Engineer: The target is a bacterial plasmid stabilization protein: MNIRLLEPAQTELDGAIEWYASQAPGLGQAFLLETLKTLKLISQFPNAWHPLSPTLRRCRLNRFPYSIIYSADESDLLVIAVAHQHRKPQYWKNRVQAR

The starting binder is a nanobody: QVQLVESGGGLVQAGDSLRLSCAASGRTFSIYSMAWFRQAPGKEREFVAAIISSSGNTYYADSVRGRFTISKDNAKNTVNLRMNSLKSEDTAIYYCAASNRREIIGIFDPEGYDYWGQGTQVTVSS

In silico complex, binder last:
């Protein structure tokens, strides 16, 4: 399954990594590794996680207060957001609007 | 559009140190990340360490954390790998790699890198 991040989601991931890296040695890498593990679980079981809509789901990271907001089809996993649990609910909703 | 040349490999004894260097040339201003990978005989190419050019953030394989240090000298367009406390398990060909793509999720993966050096042999005898 091919993994793609929307540009805002990539910015969120980069920002979280940088923030954790500033907090303690190795913590930014730990966040990235946990994110990659979560993406692998989603790729293996794309329908196992909490539904948000007919097309969107949420999977929480195990050790960090973040969730992966995603959509998946047979070949592609699209990450809509890397969302901190304290962000406004559905702040990412406009990222999936048609153009 | 980026060329990479490794140097500094050799034969050493367990416990010794080595410093590998990777000189980058060409369109180096567009490099997002640089990394070291290694390949032992009969094994897949494996991640060793990486550095993000803009932030200076570094990443390490568990097997080398605490022993190896990646650094970048932007003035010389070189990336170095200082290897301390070498073990026989560190014996491999070491490859320098670089990517122009802003794709942090691929930073541990050989497929995340578009430019590769020819490699330098490191042999650690016990």
């Amino acid at each position: 399954m091919n993994i793609r991040l929307l540009e805002p989601a990539q910015t969120e991931l980069d920002g979280a990594i940088e923030w954790y890296a500033s907090q303690a040695p190795g913590l930014g890498q730990a966040f990235l590794l946990e994110t990659l593990k979560t993406l692998k679980l989603i790729s293996q079981f794309p329908n196992a996680w909490h539904p948000l809509s007919p097309t969107l789901r949420r999977c929480r990271l195990n050790r960090f207060p973040y969730s992966i907001i995603y959509s998946a089809d047979e070949s592609d996993l699209l990450v809509i957001a890397v969302a901190h649990q304290h962000r406004k609910p559905q702040y990412w909703k406009n990222r999936v609007q048609a153009r | 559009q980026v060329q990479l040349v490794e140097s500094g490999g050799g034969l050493v004894q367990a416990g010794d140190s080595l410093r590998l260097s990777c000189a980058a040339s060409g369109r180096t201003f567009s490099i997002y990340s640089m990394a070291w990978f290694r390949q032992a005989p009969g094994k897949e190419r494996e991640f060793v360490a990486a550095i993000i050019s803009s932030s200076g953030n570094t990443y390490y394989a568990d097997s080398v954390r605490g022993r190896f240090t990646i650094s970048k000298d932007n003035a010389k367009n070189t990336v170095n790998l200082r290897m301390n406390s070498l073990k026989s398990e560190d014996t491999a060909i070491y490859y320098c790699a670089a990517s122009n793509r802003r794709e942090i999720i691929g930073i541990f993966d050989p497929e995340g890198y578009d430019y590769w050096g020819q490699g330098t042999q490191v042999t650690v005898s016990s």

With residues numbered sequentially along each chain, how does it sit?

Analyst: It lies mainly against the target's helices. In the binder's CDR3, Arg102 forms a salt bridge with target Asp14, and Ile104 rests against Leu13, Ile17 and Leu32. Binder Ile105 reaches Leu36 and the strand residues Ile3 and Leu5, while Phe108 covers Gln29, Leu32, Leu33 and Leu36. From CDR2, Tyr59 meets target Gln29 and Leu32, and framework Tyr60 makes a backbone hydrogen bond to Gln29. All structures and binding outcomes here are computed, with nothing measured.

Engineer: What does mutating binder Arg102 to Tyr do?

Analyst: It is predicted to destabilize the complex severely. Arginine pairs its positive charge with target Asp14, which neutral tyrosine cannot do. The variant has no reliable pose, so the lost salt bridge is only the likely cause. The starting design remains the running best.

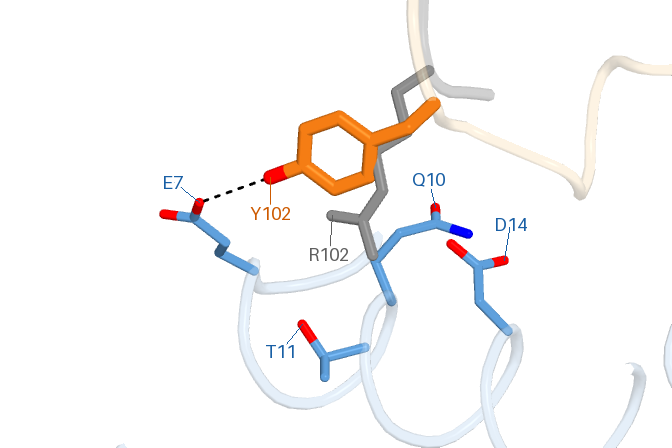
Arg102 to Tyr near target Glu7, Gln10, Thr11 and Asp14, with the old side chain gray, the new one orange and target residues blue. The close-ups each come from a single predicted structure, whose polar contacts are dashed; the text follows the consensus of the predictions, so the two can differ.

Engineer: And Asn57 to Val, in CDR2?

Analyst: The modelled interface improves greatly. Asparagine only grazes target Glu18 and Ala21, whereas valine settles against both, probably because it suits alanine's methyl group and the nonpolar stem of glutamate. Elsewhere, binder Ser55 now meets Glu18, Tyr32 hydrogen bonds to Asp14, and Arg102 to Thr11. This becomes the running best.

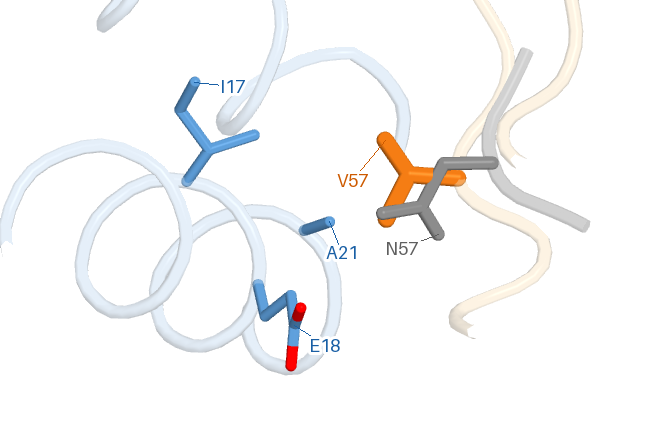
Asn57 to Val beside target Ile17, Glu18 and Ala21.

Engineer: On that design, what about Tyr59 to Val together with Arg102 to Lys?

Analyst: That variant is expected to be a much weaker binder. Val59 keeps target Gln29 but no longer reaches Leu32. In the running best, Arg102 has salt bridges to Glu7 and Asp14, a hydrogen bond to Thr11 and contact with Gln10, and lysine retains only the Gln10 contact. Binder Val57 also slips from Glu18 and Ala21 to Ile17, which Ile104 loses. Charge alone may not replace arginine's broad hydrogen-bonding tip, but either mutation could be responsible, and neither is kept.

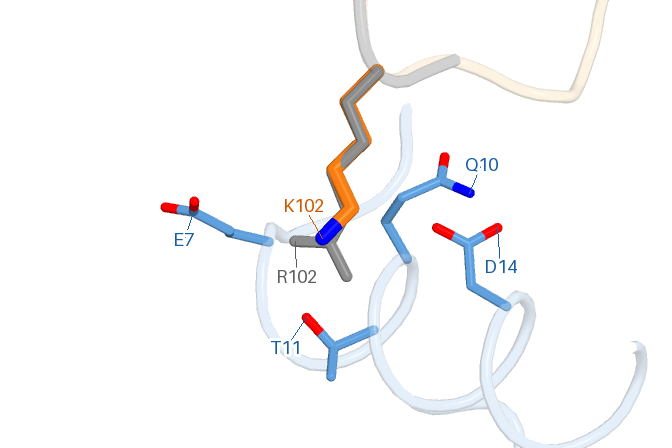
Arg102 to Lys near target Glu7, Gln10, Thr11 and Asp14.

Engineer: How does Phe108 to Asp fare?

Analyst: The modelled interface deteriorates sharply. The ring lies across target Gln29, Leu32, Leu33 and Leu36, while aspartate finds no lasting contact. The pose shifts, pulling binder Val57 off Glu18 and Ala21, and Tyr59 off Gln29. A short, charged side chain presumably cannot cover a leucine-rich surface, so Phe108 stays.

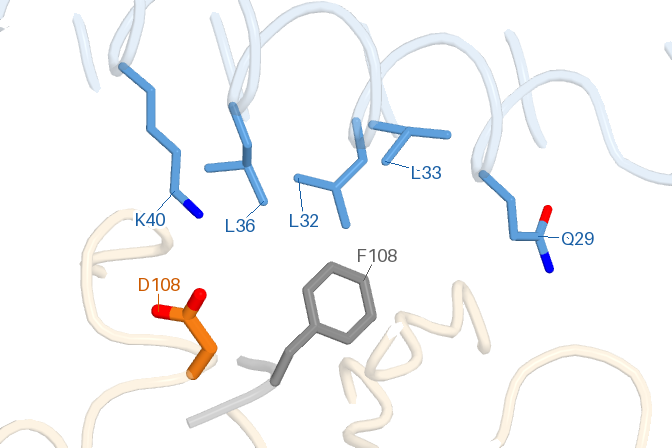
Phe108 to Asp with target Gln29, Leu32, Leu33, Leu36 and Lys40.

Engineer: What happens with Tyr32 to Asn, in CDR1?

Analyst: The modelled interface is about as good as before. The hydrogen bond to target Asp14 disappears, and binder Glu103 comes up against Gln10. Either that bond matters little or the new contact offsets it. The running best keeps Tyr32.

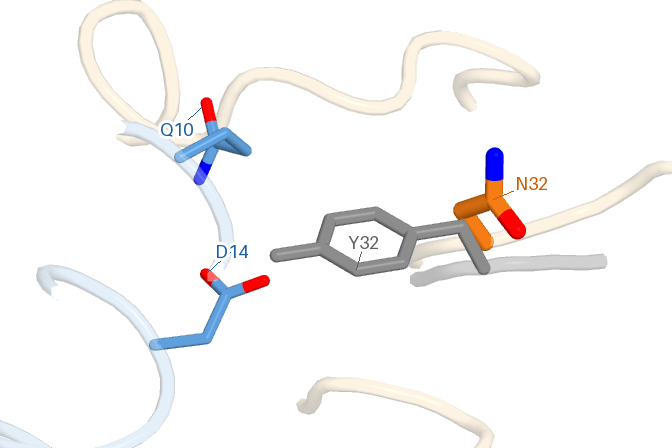
Tyr32 to Asn near target Gln10 and Asp14.

Engineer: And Ile105 to Phe?

Analyst: A weaker binder is expected. The ring keeps target Leu5 and Leu36 and adds Leu13, Leu32, Thr35 and Leu39, but gives up Ile3. Meanwhile, binder Ile104 loses Leu13 and Ile17, and Tyr32 loses its bond to Asp14. The extra bulk seems to displace its neighbours, so touching more residues need not mean a better fit. Ile105 stays.

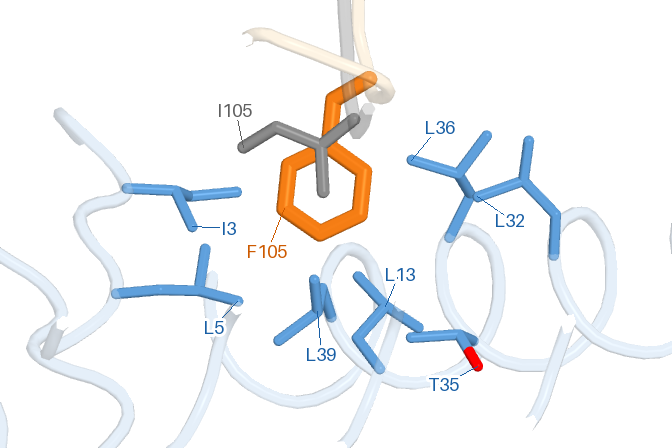
Ile105 to Phe among target Ile3, Leu5, Leu13, Leu32, Thr35, Leu36 and Leu39.

Engineer: What about Thr58 to Pro?

Analyst: This is predicted to destabilize the complex, and it is dropped. Both residues merely brush target Gln29, so the contacts don't explain it. Proline might constrain the backbone between binder Val57 and Tyr59.

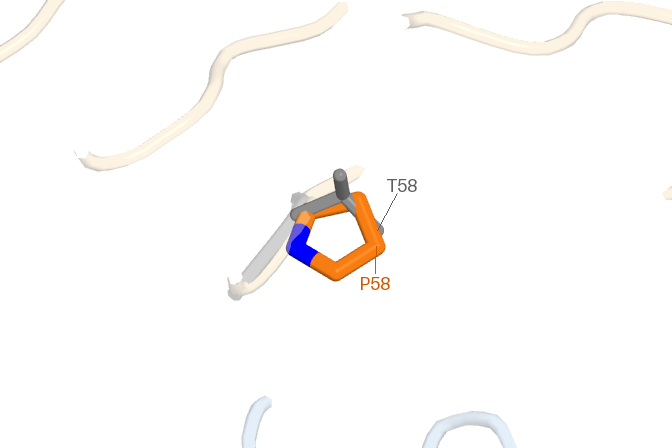
Thr58 to Pro, with no target residue close enough to be drawn.

Engineer: And Ser55 to Gly?

Analyst: The modelled interface deteriorates badly. Serine rests against target Glu18, and with glycine no dependable pose emerges. Removing the side chain may both cost that contact and loosen CDR2. Ser55 stays.

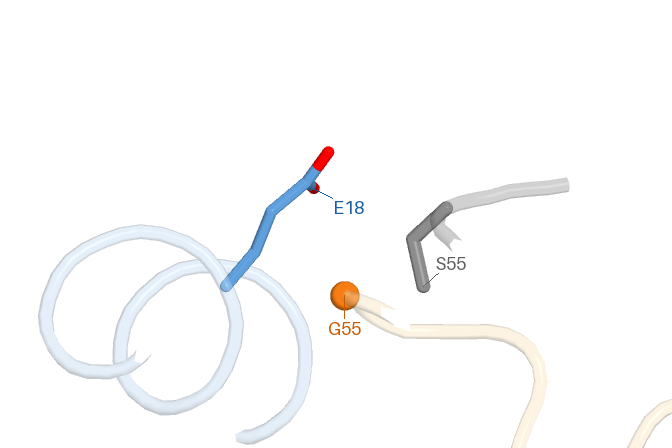
Ser55 to Gly beside target Glu18.

Engineer: What does Ser33 to Ala do?

Analyst: It is predicted to leave the complex about as stable. Neither residue keeps in contact with the target, so the hydroxyl appears dispensable. The running best is unchanged.

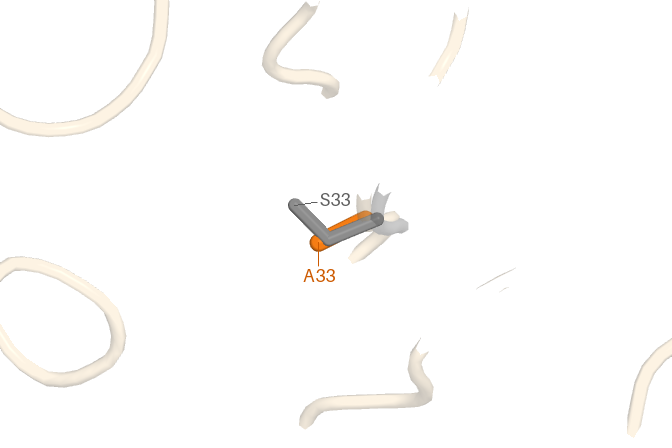
Ser33 to Ala, with no target residue near enough to show.

Engineer: How about Phe108 to Ser?

Analyst: The variant is expected to be a far weaker binder and is discarded. No trustworthy pose replaces the one with the ring on target Gln29, Leu32, Leu33 and Leu36. Serine is neutral, which suggests that aspartate's trouble goes beyond charge and that this patch needs a large nonpolar partner.

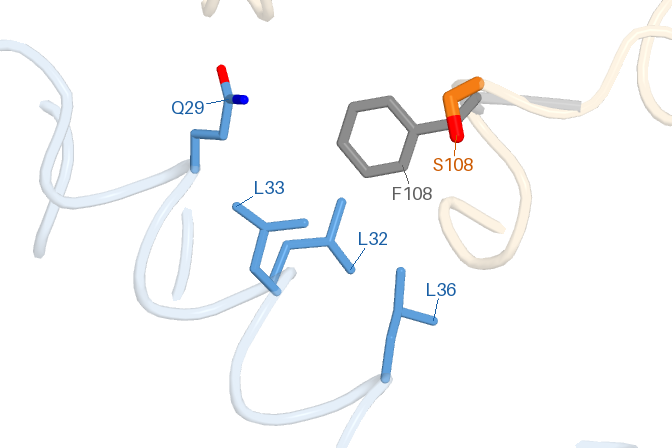
Phe108 to Ser laid onto the earlier design's pose, with target Gln29, Leu32, Leu33 and Leu36.

Engineer: And Ser55 to Val?

Analyst: That mutation is predicted to destabilize the complex greatly, so it is not kept. Valine touches target Glu18 just as serine does, leaving the contacts no explanation to offer. A branched, nonpolar group may suit this spot beside a carboxylate less well than a small hydroxyl.

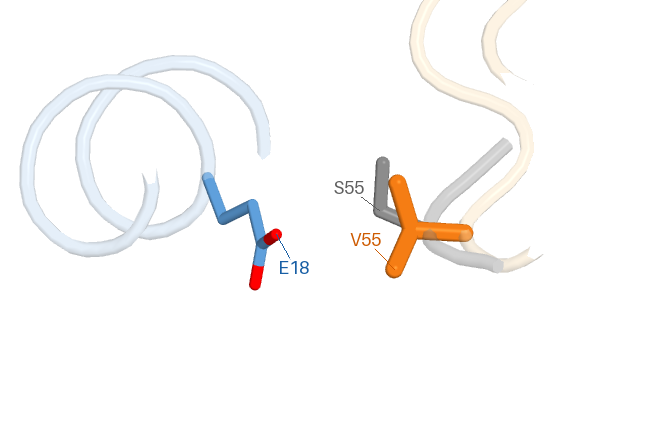
Ser55 to Val next to target Glu18.

Engineer: What about Ser55 to Tyr?

Analyst: The modelled interface deteriorates by a wide margin. Tyrosine keeps target Glu18 and reaches Asp14 with a hydrogen bond, but binder Val57 loses Glu18. Since glycine and valine also fare poorly, the position seems to need a side chain that is both small and polar. Ser55 remains.

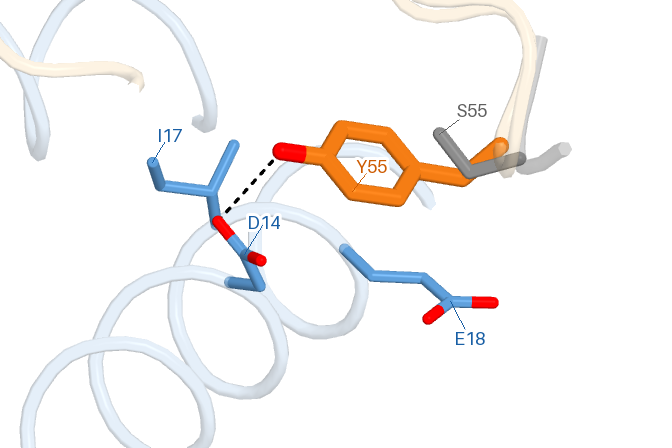
Ser55 to Tyr with target Asp14, Ile17 and Glu18.

Engineer: What comes of Ile104 to His with Phe108 to His?

Analyst: A much weaker binder is expected. The original side chains together cover target Leu13, Ile17, Gln29, Leu32, Leu33 and Leu36, and the histidine pair yields no credible pose. The other substitutions at 108 suggest that losing phenylalanine could be enough, so this says little about position 104. Neither mutation is carried forward.

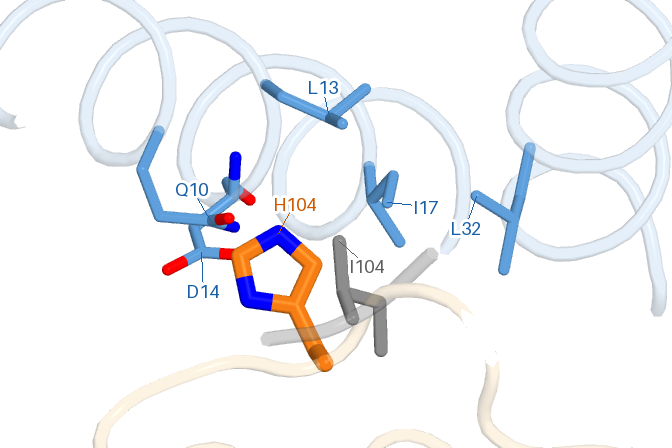
Ile104 to His laid onto the earlier design's pose, with target Gln10, Leu13, Asp14, Ile17 and Leu32.

Engineer: And Ile104 to Thr?

Analyst: It is predicted to stabilize the complex. Threonine gives up target Leu13 and Ile17 but keeps Leu32 and hydrogen bonds to Gln10 and Asp14. Binder Val57 loses Ala21. Position 104 borders both nonpolar and polar target residues, and threonine's methyl and hydroxyl plausibly serve one side each. This is the new running best.

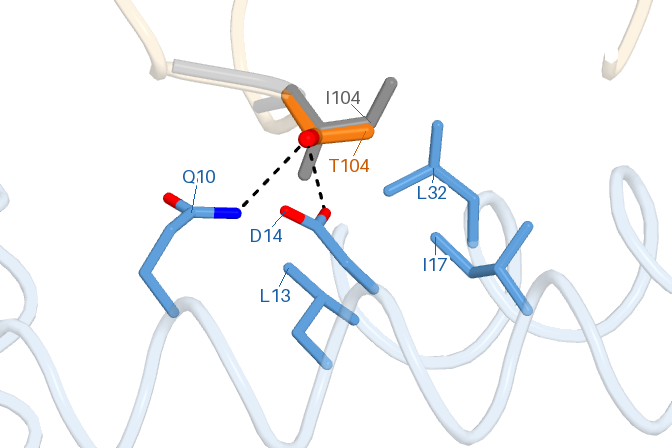
Ile104 to Thr among target Gln10, Leu13, Asp14, Ile17 and Leu32.

Engineer: From there, what does Glu103 to Asp do?

Analyst: The variant is expected to be neither a stronger nor a weaker binder. Glutamate only skims target Gln10, and the shorter aspartate has no persistent contact, so little seems to be at stake. Glu103 stays.

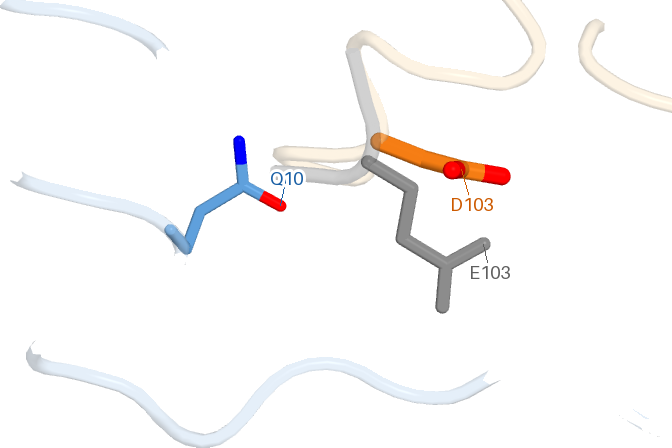
Glu103 to Asp near target Gln10.

Engineer: And Ser33 to Ala together with Gly106 to Arg?

Analyst: The modelled interface improves, and both are kept in the running best. Position 33 still makes no stable contact. Where glycine had none either, Arg106 hydrogen bonds to the backbone of target Ile3, in a strand. Ser33 to Ala alone made no real difference on the earlier design, so arginine is the likelier source of the gain.

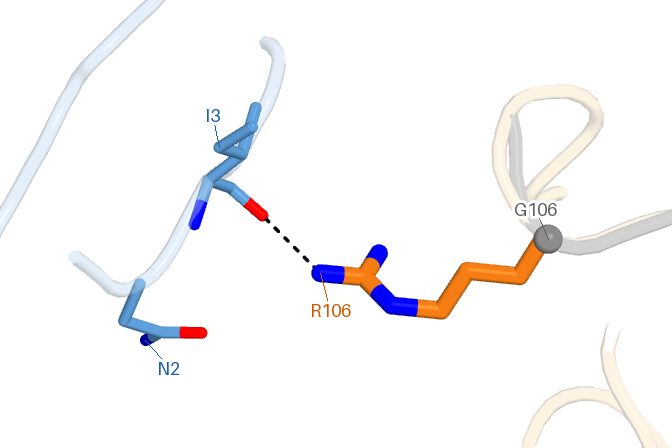
Gly106 to Arg beside target Asn2 and Ile3.

Engineer: Which design is best overall?

Analyst: The one combining Ser33 to Ala, Asn57 to Val, Ile104 to Thr and Gly106 to Arg. It is expected to be a much stronger binder than the start, and its interface is predicted with confidence.

Its sequence is: QVQLVESGGGLVQAGDSLRLSCAASGRTFSIYAMAWFRQAPGKEREFVAAIISSSGVTYYADSVRGRFTISKDNAKNTVNLRMNSLKSEDTAIYYCAASNRRETIRIFDPEGYDYWGQGTQVTVSS

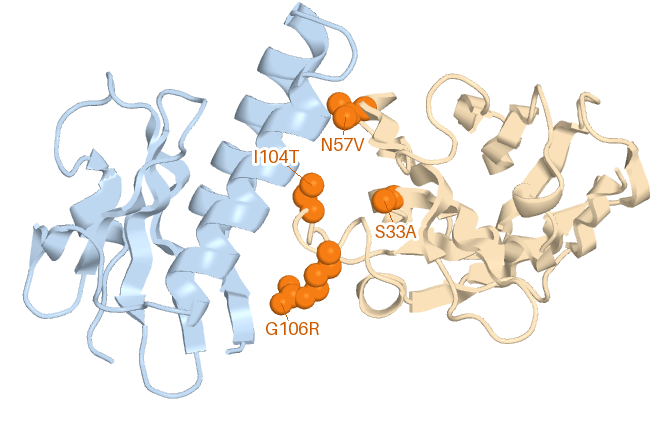
The whole final complex, with the target pale blue, the binder pale orange and side chains that differ from the start as orange spheres.

Engineer: So what does this target want from a binder?

Analyst: The predictions favor nonpolar cover for its leucine-rich surface, from binder Phe108 over Leu32, Leu33 and Leu36, and Ile105 against Ile3, Leu5 and Leu36. On the polar side, they favor Arg102 pairing with target Asp14 and bonding to Thr11, with Thr104 bonding to Gln10 and Asp14 while still touching Leu32. Target Glu18 suits a small polar residue at binder position 55 and a compact nonpolar one at 57. Binder Tyr59, Tyr60 and Arg65 meet target Gln29 in the final model, and Arg106 probably helps by reaching the strand backbone.

The substitutions tried at binder positions 32, 33 and 103 make little difference. The predictions argue against small or polar residues at 108, an aromatic ring at 105, proline at 58, and replacing Arg102 or Ser55.